Antibody substitutions against ribosomal protein uS15

The target is small ribosomal subunit protein uS15 from Picrophilus torridus.

Target sequence: MARMHTRKRGRSGSKRIEVRERPSWIQYSDDEIKEMIVKMRKQGMTKSMIGIRLRDQYAIPGTRPVLHMKLGQVLKENNLESDVPEDLQALIERYKRAMKHLSLNKHDMNNKRKAQLIMSKMLRLIRYYKRTSRLPQDWSLERVLQ

Starting antibody Fv, numbered sequentially along each chain: VH: QVQLQESGPGLVKPSETLSLTCTVSGFSLTLGMLHWVRQAPGKGLEWLGVIFGVTGTEYNTPFTSRLTISVDTSKNQFSLKLSSVTAADTAVYYCARLEDLYLLHWGQGTLVTVSS VL: EIVLTQSPDFQSVTPKEKVTITCRASQSVSSHLHWYQQKPDQSPKLLIKHASTLVSGIPSRFSGSGSGTDFTLTINSLEAEDAATYYCQQDYSDIFTFGQGTKLEIK

Co-folded model of the target and the binder:
């Protein structure tokens, strides 16, 4: 159609072609954008919040057209993909395994003690991470363990 | 329903150990954090410490040598022991639990008087 | 240790007036500042969490504001039942502290 030719001005976003061209108004290097993302994540922002901040404050429409990577991939390269810090995530997984074993072997007092020690460590870390804003204030361990 | 009830002797002699329990229901002992707070007559609130689940503790600095917070899961009870008490330890003692890590649930408190 | 200093220590107030209580921290506590109400012979009751979030079931006449070192609890139109002692508390440190308290009385 004639509209397609007259609308082609070198802007990104042609849905027909899945344009991957870096928008020309982006003033930041790839490394600068990655550093922004890492900083925002370490400040406790979710993937959704980071995407909105990049768009609204920095005029970066998304990581895929600019970095050729999804936001999750950027975070994964920096060990920040989970909304939960890596050490807390590991403790959660250890606790779930201990509790699964305990549900099958309710009189295993060694495993019961192990689960109690893991829980105490998780609760201390959760308090620390909420204080340092690495976890949201409304983050719930109970919801995660269900 | 989270419920917390402090109990203890009411009167303790100087130099002895103050010993209190907090009996709990309505939440898992192993999932929660329990705090102890006290209030001397006519005075403000003073945070004493917290236990994280069963084994982890943090104590307010003036009490690190005298205070022990523990739990007995078989009795659904948290305990506070404060050694070498003086008249300055006379207070209402509260146990309190966080809902989502805020001190939302408080016991009714128990008065402990330190006197000869 | 993070010291919390409230002002005033005591205030006698006419019903339906606006009341403001301040809490100043000796160092930044970000938004980790909470407000409690304690009526005579009762346990403390949480009113405001994280500087400004009203707890469910607390009347909307209560509000909180501030960040860093300076915080304010406001009672927009005082009711007779609001006569109590009010405390700020921080959980920014591993060691929790309370302000010294502000006693409100009805004239």
């Amino acid at each position: 159609m004639a509209r397609m030719h007259t609308r082609k001005r070198g802007r990104s976003g042609s849905k027909r072609i899945e344009v991957r061209e870096r928008p020309s108004w982006i003033q930041y290097s790839d490394d600068e954008i990655k550093e922004m993302i890492v900083k925002m994540r370490k400040q406790g922002m979710t993937k959704s919040m980071i995407g909105i901040r990049l768009r609204d404050q920095y005029a970066i429409p998304g990581t895929r057209p600019v970095l050729h990577m999804k936001l999750g991939q950027v975070l994964k390269e920096n060990n920040l993909e989970s909304d939960v810090p890596e050490d807390l995530q590991a403790l959660i997984e250890r606790y779930k395994r201990a509790m699964k074993h305990l549900s099958l072997n309710k009189h295993d007092m060694n495993n019961k003690r192990k689960a109690q020690l893991i829980m105490s460590k998780m609760l201390r870390l959760i308090r620390y991470y909420k204080r340092t804003s690495r976890l949201p204030q409304d983050w719930s361990l109970e919801r995660v363990l269900q | 329903q989270v419920q917390l009830q402090e109990s203890g002797p009411g009167l303790v002699k100087p130099s002895e150990t103050l010993s209190l329990t907090c009996t709990v229901s309505g939440f898992s002992l192993t999932l929660g954090m329990l705090h102890w707070v006290r209030q001397a007559p006519g005075k403000g609130l003073e945070w004493l410490g917290v236990i994280f689940g069963v084994t982890g503790t943090e104590y307010n600095t003036p009490f690190t040598s005298r205070l022990t917070i523990s739990v007995d899961t078989s009795k659904n009870q948290f305990s506070l022991k404060l050694s070498s008490v003086t008249a300055a330890d006379t207070a209402v003692y509260y146990c309190a639990r966080l809902e989502d890590l805020y001190l939302l649930h408080w016991g009714q408190g128990t008065l402990v008087t330190v006197s000869s | 240790e993070i010291v919390l200093t409230q002002s005033p220590d005591f205030q006698s107030v006419t019903p339906k007036e606006k009341v403001t209580i301040t809490c100043r921290a000796s160092q930044s506590v970000s938004s980790h500042l909470h407000w409690y109400q304690q009526k005579p012979d009762q346990s403390p009751k949480l009113l405001i969490k994280h500087a400004s979030t009203l707890v469910s079931g607390i009347p909307s006449r209560f509000s909180g504001s501030g960040s860093g070192t300076d915080f304010t609890l406001t009672i927009n139109s005082l009711e007779a039942e609001d006569a109590a002692t009010y405390y700020c508390q921080q959980d920014y440190s591993d060691i929790f502290t309370f302000g010294q308290g502000t006693k409100l009385e009805i004239k």

All structures and binding effects described here are computed predictions, and none is a laboratory measurement.

Round 1 combines heavy-chain Thr55Val and Leu98Glu, and the result is expected to be a much stronger binder than the starting design. Heavy-chain Thr55 hydrogen-bonds to target Ser120, whereas valine rests against target Gln116 and Leu117. Heavy-chain Leu98 has no lasting contact, but glutamate forms a salt bridge with target Arg127. Nearby, heavy-chain Asp100 gains a salt bridge to target Lys130. Better nonpolar packing and charge pairing may both contribute, though their shares cannot be separated. This variant becomes the incumbent, the design on which further substitutions are made and judged.

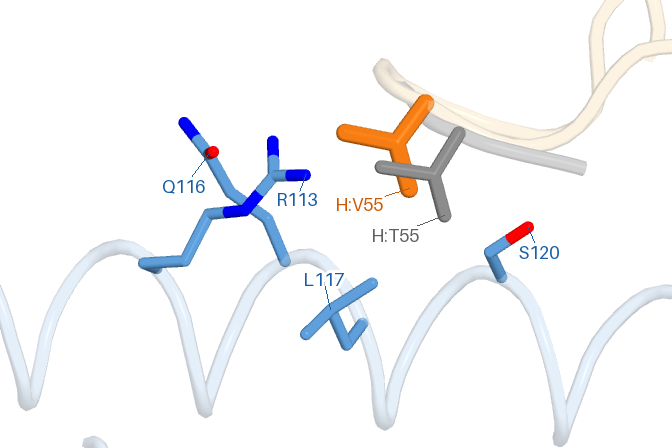
Heavy-chain Thr55Val is shown with target Arg113, Gln116, Leu117 and Ser120, with the old side chain gray, the new one orange and the target residues blue. Dashes in these pictures mark polar contacts in a single prediction; only those that persist from model to model count as bonds in the text.

Round 2 makes light-chain Phe96Trp, a predicted loss. Either ring lies against target Arg127, but with tryptophan, light-chain Asp91 and Asp94 lose their salt bridges to target Arg131 and Arg127, respectively. The larger ring may disturb its charged neighbors. The incumbent stays.

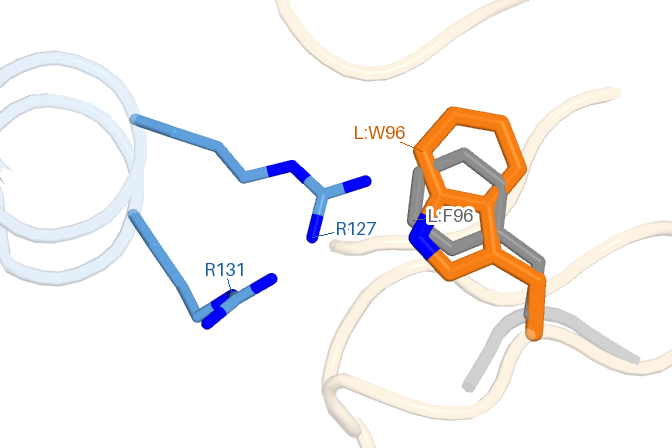
Light-chain Phe96Trp is shown beside target Arg127 and Arg131.

Round 3 pairs heavy-chain Val54Gly with light-chain Phe96Trp and is predicted to be severely damaging. The same salt bridges disappear, and glycine gives up the valine's contact with target Gln116. Since tryptophan alone costs less, removing the valine probably adds to the harm, through lost packing or a looser loop. Neither substitution is kept.

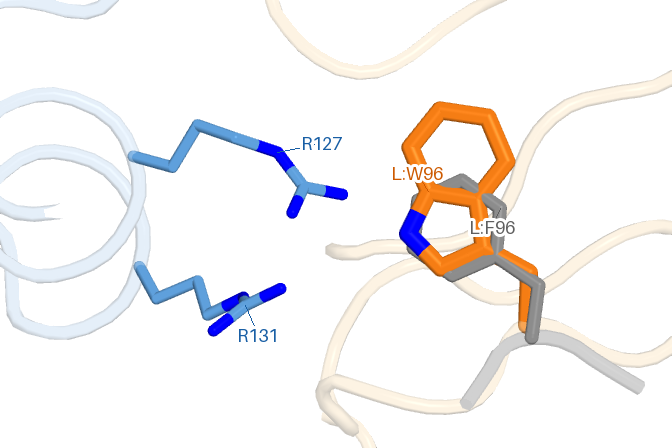
Light-chain Phe96Trp appears with target Arg127 and Arg131.

In round 4, light-chain His32Trp is predicted to be tolerated. Tryptophan still leans on target Arg131 but lacks the histidine's hydrogen bond to that residue's backbone. Light-chain Asp91 loses its salt bridge, while new contacts, including heavy-chain Leu101 with target Gln137, may compensate. Without a clear gain, the incumbent keeps histidine.

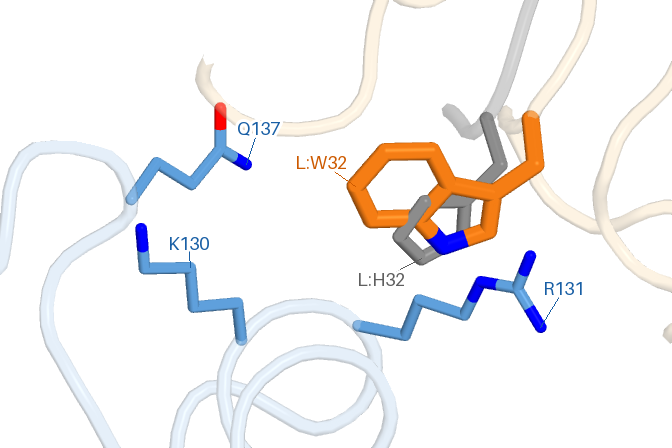
Light-chain His32Trp is drawn with target Lys130, Arg131 and Gln137.

Round 5 tries heavy-chain Leu31Phe, leaving predicted binding essentially unchanged. Leucine, in the first heavy-chain binding loop, meets target Met119, Leu141 and Glu142. Phenylalanine keeps these partners and also reaches target Leu145, so covering more of this patch need not improve a design. Leucine remains.

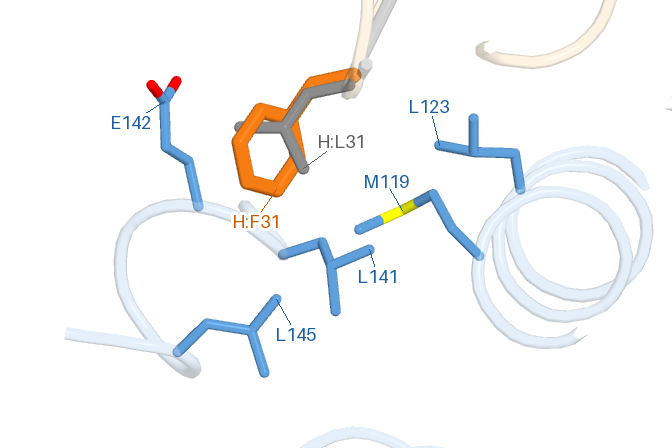
Heavy-chain Leu31Phe is shown with target Met119, Leu141, Glu142 and Leu145.

Heavy-chain Leu31Asn, in round 6, is predicted to be neutral. Of the leucine's partners, the polar asparagine retains only target Met119, and contacts elsewhere are both gained and lost. Since extending and shrinking this contact make equally little difference, the position probably contributes little. The incumbent is unchanged.

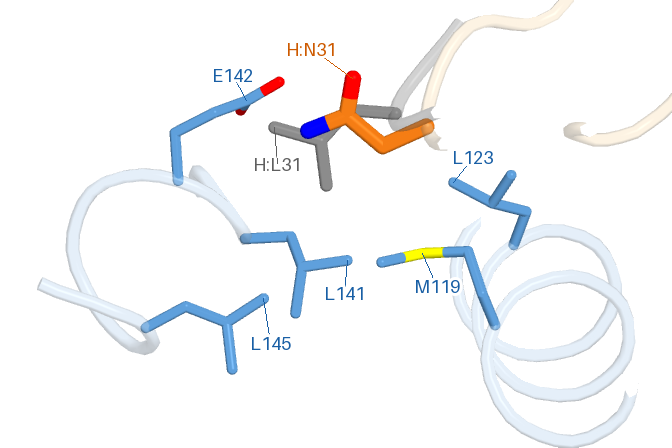
Heavy-chain Leu31Asn appears beside target Met119, Leu141 and Glu142.

Round 7 introduces light-chain Asp94Tyr, with a large predicted loss. Aspartate, in the third light-chain binding loop, forms salt bridges with target Arg127 and Arg131, while tyrosine merely rests against the latter. Heavy-chain Phe52 and Thr57 also lose their backbone hydrogen bonds to target Ser120 and Arg124. A bulky, uncharged ring here seems to unsettle the wider interface, and the substitution is dropped.

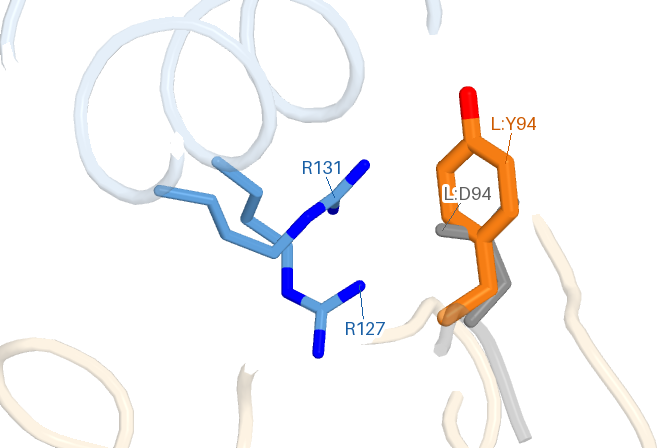
Light-chain Asp94Tyr is drawn with target Arg127 and Arg131.

With heavy-chain Leu101Pro, the round 8 variant is expected to be a weaker binder. Leucine lies along target Arg127, Lys130 and Arg131, whose long side chains offer nonpolar surface as well as charge. Proline only grazes target Arg127 and Gln137, and light-chain Asp91 and Asp94 lose salt bridges. Its shorter reach or constrained backbone could be responsible. The incumbent retains leucine.

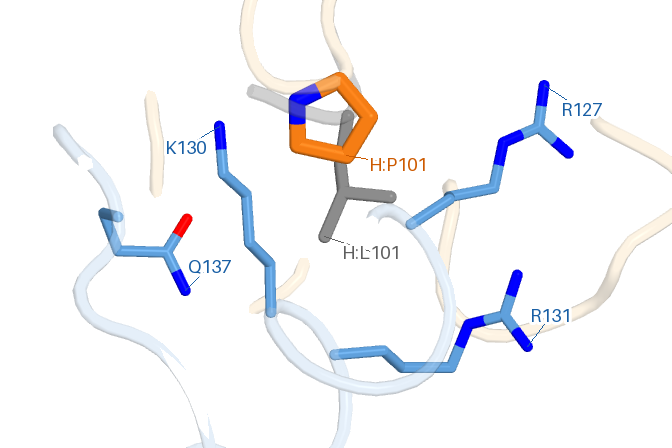
Heavy-chain Leu101Pro is shown with target Arg127, Lys130, Arg131 and Gln137.

Round 9 tests heavy-chain Phe52Glu, which is predicted to be highly damaging. Phenylalanine sits against target Leu123, Arg124 and Arg127, with a backbone hydrogen bond to target Ser120. Glutamate keeps the leucine contact and forms salt bridges with both arginines, but that hydrogen bond vanishes, and light-chain Asp94 switches from target Arg127 to Arg124. Charge pairing apparently cannot replace the ring's broad fit against the helix. The incumbent stands.

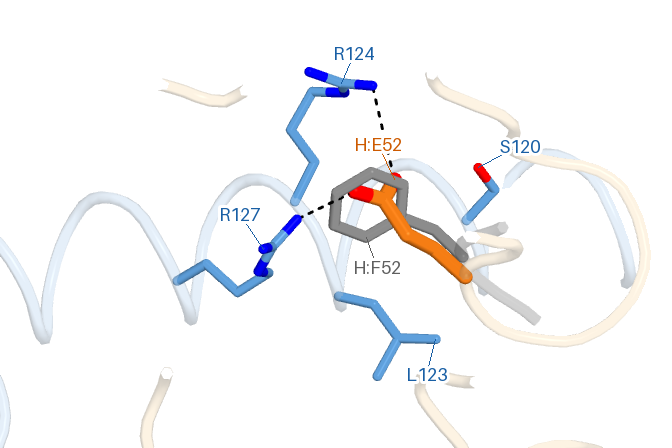
Heavy-chain Phe52Glu appears with target Ser120, Leu123, Arg124 and Arg127.

In round 10, heavy-chain Leu31Ile brings no appreciable predicted change. Isoleucine holds on to target Met119 and Glu142 but no longer reaches Leu141. This fits a position that accepts varied side chains, and the substitution is not carried forward.

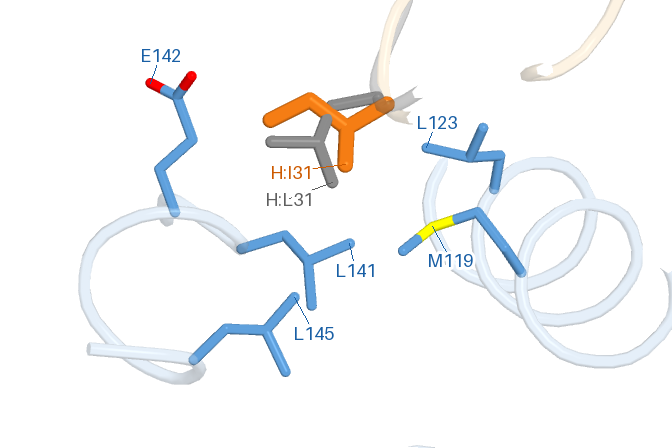
Heavy-chain Leu31Ile is drawn beside target Met119, Leu141 and Glu142.

Round 11 makes light-chain Asp94Glu, which is predicted to be tolerated. The longer acid exchanges the salt bridges to target Arg127 and Arg131 for a backbone hydrogen bond to Arg127. Those particular bridges therefore seem dispensable. Keeping a negative charge nearby, or avoiding a bulky ring, may be what separates glutamate from tyrosine. Aspartate stays in the incumbent.

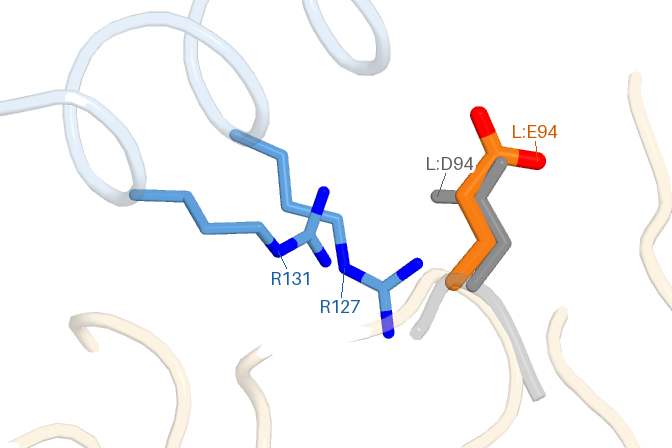
Light-chain Asp94Glu is shown with target Arg127 and Arg131.

Light-chain Tyr92Gln, in round 12, yields a slight predicted gain. Both side chains make only marginal contact with target Arg131, and no other contacts change, so the interface offers no evident explanation. The glutamine variant becomes the incumbent.

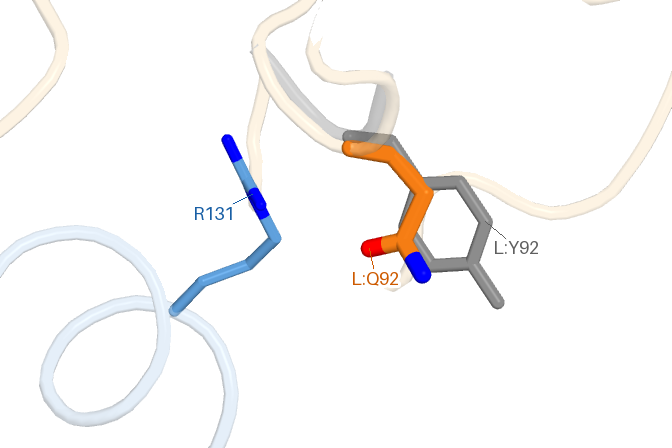
Light-chain Tyr92Gln appears beside target Arg131.

Round 13 introduces heavy-chain Glu98Tyr, and this variant is expected to be a much weaker binder. The substitution removes the acid that pairs with target Arg127. The resulting complex cannot be modelled reliably, so the tyrosine's contacts are unknown. Lost charge, added bulk or both could be at fault, and glutamate is retained.

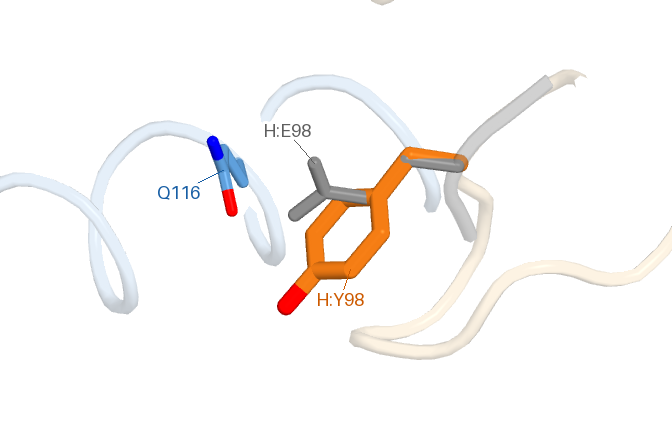
Heavy-chain Glu98Tyr is shown with target Gln116, with the old binder superimposed on the new pose.

Round 14 combines heavy-chain Phe52Glu with light-chain His32Ser, for a large predicted loss. Glutamate again trades aromatic packing for salt bridges to target Arg124 and Arg127. Serine only brushes target Arg131, where histidine both packs and hydrogen-bonds. The heavy-chain substitution could explain the result by itself, given round 9, so the serine's effect remains unclear. Both are discarded.

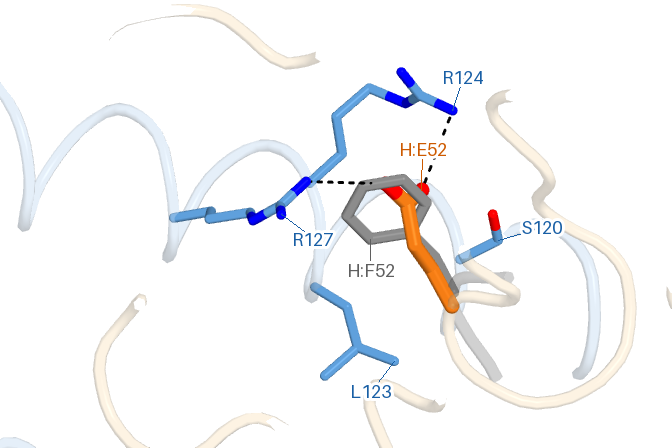
Heavy-chain Phe52Glu is drawn with target Ser120, Leu123, Arg124 and Arg127.

In round 15, heavy-chain Asp100Asn is predicted to be advantageous. The aspartate's salt bridge to target Lys130 becomes a hydrogen bond, and asparagine also settles against target Gln137 and hydrogen-bonds to its backbone. An amide can donate as well as accept hydrogen bonds, which may suit this spot between a target helix and loop better than a carboxylate does. Asparagine joins the incumbent.

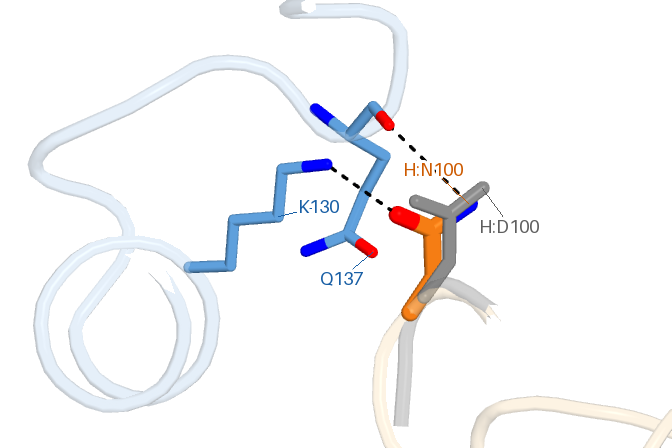
Heavy-chain Asp100Asn is shown with target Lys130 and Gln137.

Round 16 tries light-chain His50Tyr, and predicted binding stays about level. Tyrosine preserves the histidine's hydrogen bond to target Gln137 and adds packing there, but heavy-chain Asn100 loses its bond to that residue's backbone. The changes may cancel, and histidine is kept.

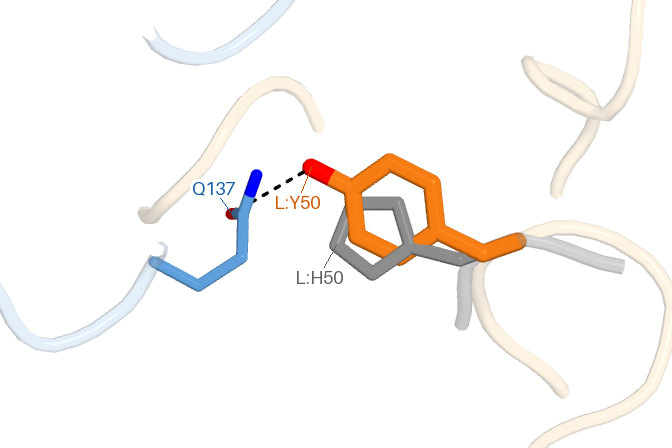
Light-chain His50Tyr appears beside target Gln137.

Heavy-chain Thr30Met and light-chain Asp91Gln come together in round 17 and are predicted to be tolerated. At heavy-chain position 30, either residue only skims target Met119 and Leu123. Light-chain Gln91 replaces the aspartate's salt bridge to target Arg131 with a hydrogen bond and lies against target Arg127. Light-chain Asp94 loses its salt bridge to that same Arg127, though new backbone hydrogen bonds from this loop may offset the losses. The incumbent takes neither substitution.

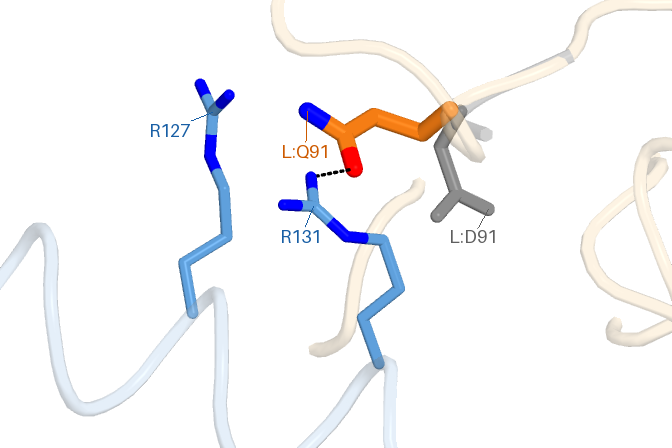
Light-chain Asp91Gln is drawn with target Arg127 and Arg131.

Round 18 tests light-chain Asp94Trp, giving a large predicted loss. The salt bridges to target Arg127 and Arg131 give way to a backbone hydrogen bond to Arg127. Glutamate makes the same exchange without a predicted cost, so the ring's bulk or lack of charge is the likelier cause. As with tyrosine, heavy-chain Thr57 loses its bond to target Arg124, and here heavy-chain Asn100 also parts from target Gln137. Aspartate remains.

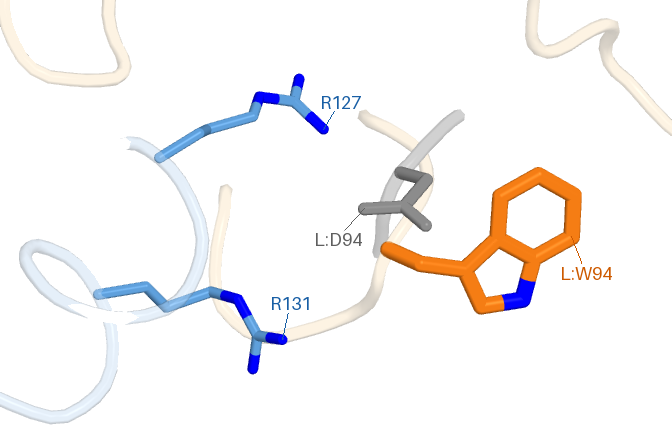
Light-chain Asp94Trp is shown beside target Arg127 and Arg131.

Round 19 makes heavy-chain Asn100Ser, with little predicted effect. Serine keeps the hydrogen bonds to target Lys130 and the Gln137 backbone while giving up the asparagine's packing. This suggests that hydrogen bonding matters more here than contact area. The incumbent keeps asparagine.

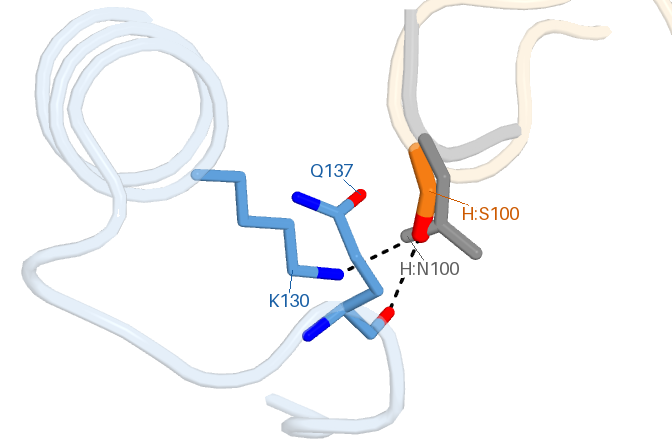
Heavy-chain Asn100Ser appears with target Lys130 and Gln137.

The best design overall is the incumbent from round 15, carrying heavy-chain Thr55Val, Leu98Glu and Asp100Asn with light-chain Tyr92Gln. Its interface is modelled with confidence, and it is expected to be a much stronger binder than the starting design.

Final sequence: VH: QVQLQESGPGLVKPSETLSLTCTVSGFSLTLGMLHWVRQAPGKGLEWLGVIFGVVGTEYNTPFTSRLTISVDTSKNQFSLKLSSVTAADTAVYYCAREENLYLLHWGQGTLVTVSS VL: EIVLTQSPDFQSVTPKEKVTITCRASQSVSSHLHWYQQKPDQSPKLLIKHASTLVSGIPSRFSGSGSGTDFTLTINSLEAEDAATYYCQQDQSDIFTFGQGTKLEIK

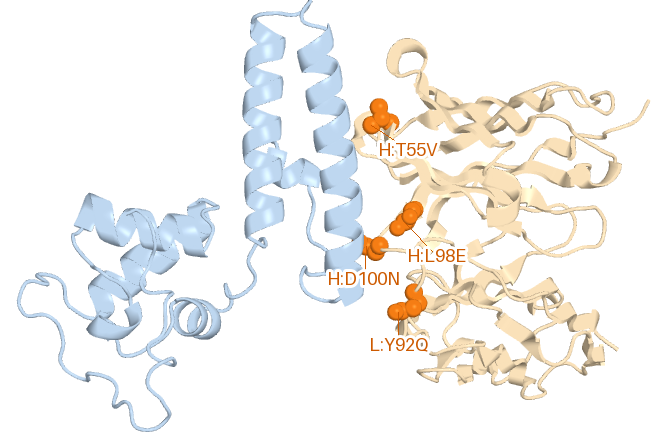
The whole final complex is shown with the target pale blue, the binder pale orange and the side chains that differ from the start as orange spheres.

The predictions favor a binder that meets the target's basic helical face, especially Arg124, Arg127 and Arg131, with both acids and nonpolar packing. The preferred design places glutamate at heavy-chain position 98 opposite target Arg127, and either aspartate or glutamate serves at light-chain position 94. Heavy-chain Glu58 pairs with target Arg124, although its importance is untested. Packing appears to rely on heavy-chain Phe52 and Leu101 and light-chain Phe96, with heavy-chain Val54 and Val55 covering target Gln116 and Leu117. The evidence for those valines comes only from paired substitutions. Near target Lys130 and Gln137, the predictions prefer a small, neutral hydrogen-bonding residue, asparagine or serine, at heavy-chain position 100.

Heavy-chain position 31 accepts varied side chains without a predicted gain, and light-chain positions 32 and 50 tolerate the larger rings tried there. The predictions argue against large aromatics at light-chain position 94, tryptophan at light-chain position 96, tyrosine at heavy-chain position 98, proline at heavy-chain position 101 and probably glycine at heavy-chain position 54. They also disfavor exchanging heavy-chain Phe52 for glutamate: even on this positively charged surface, a well-placed ring is predicted to be worth more than added salt bridges.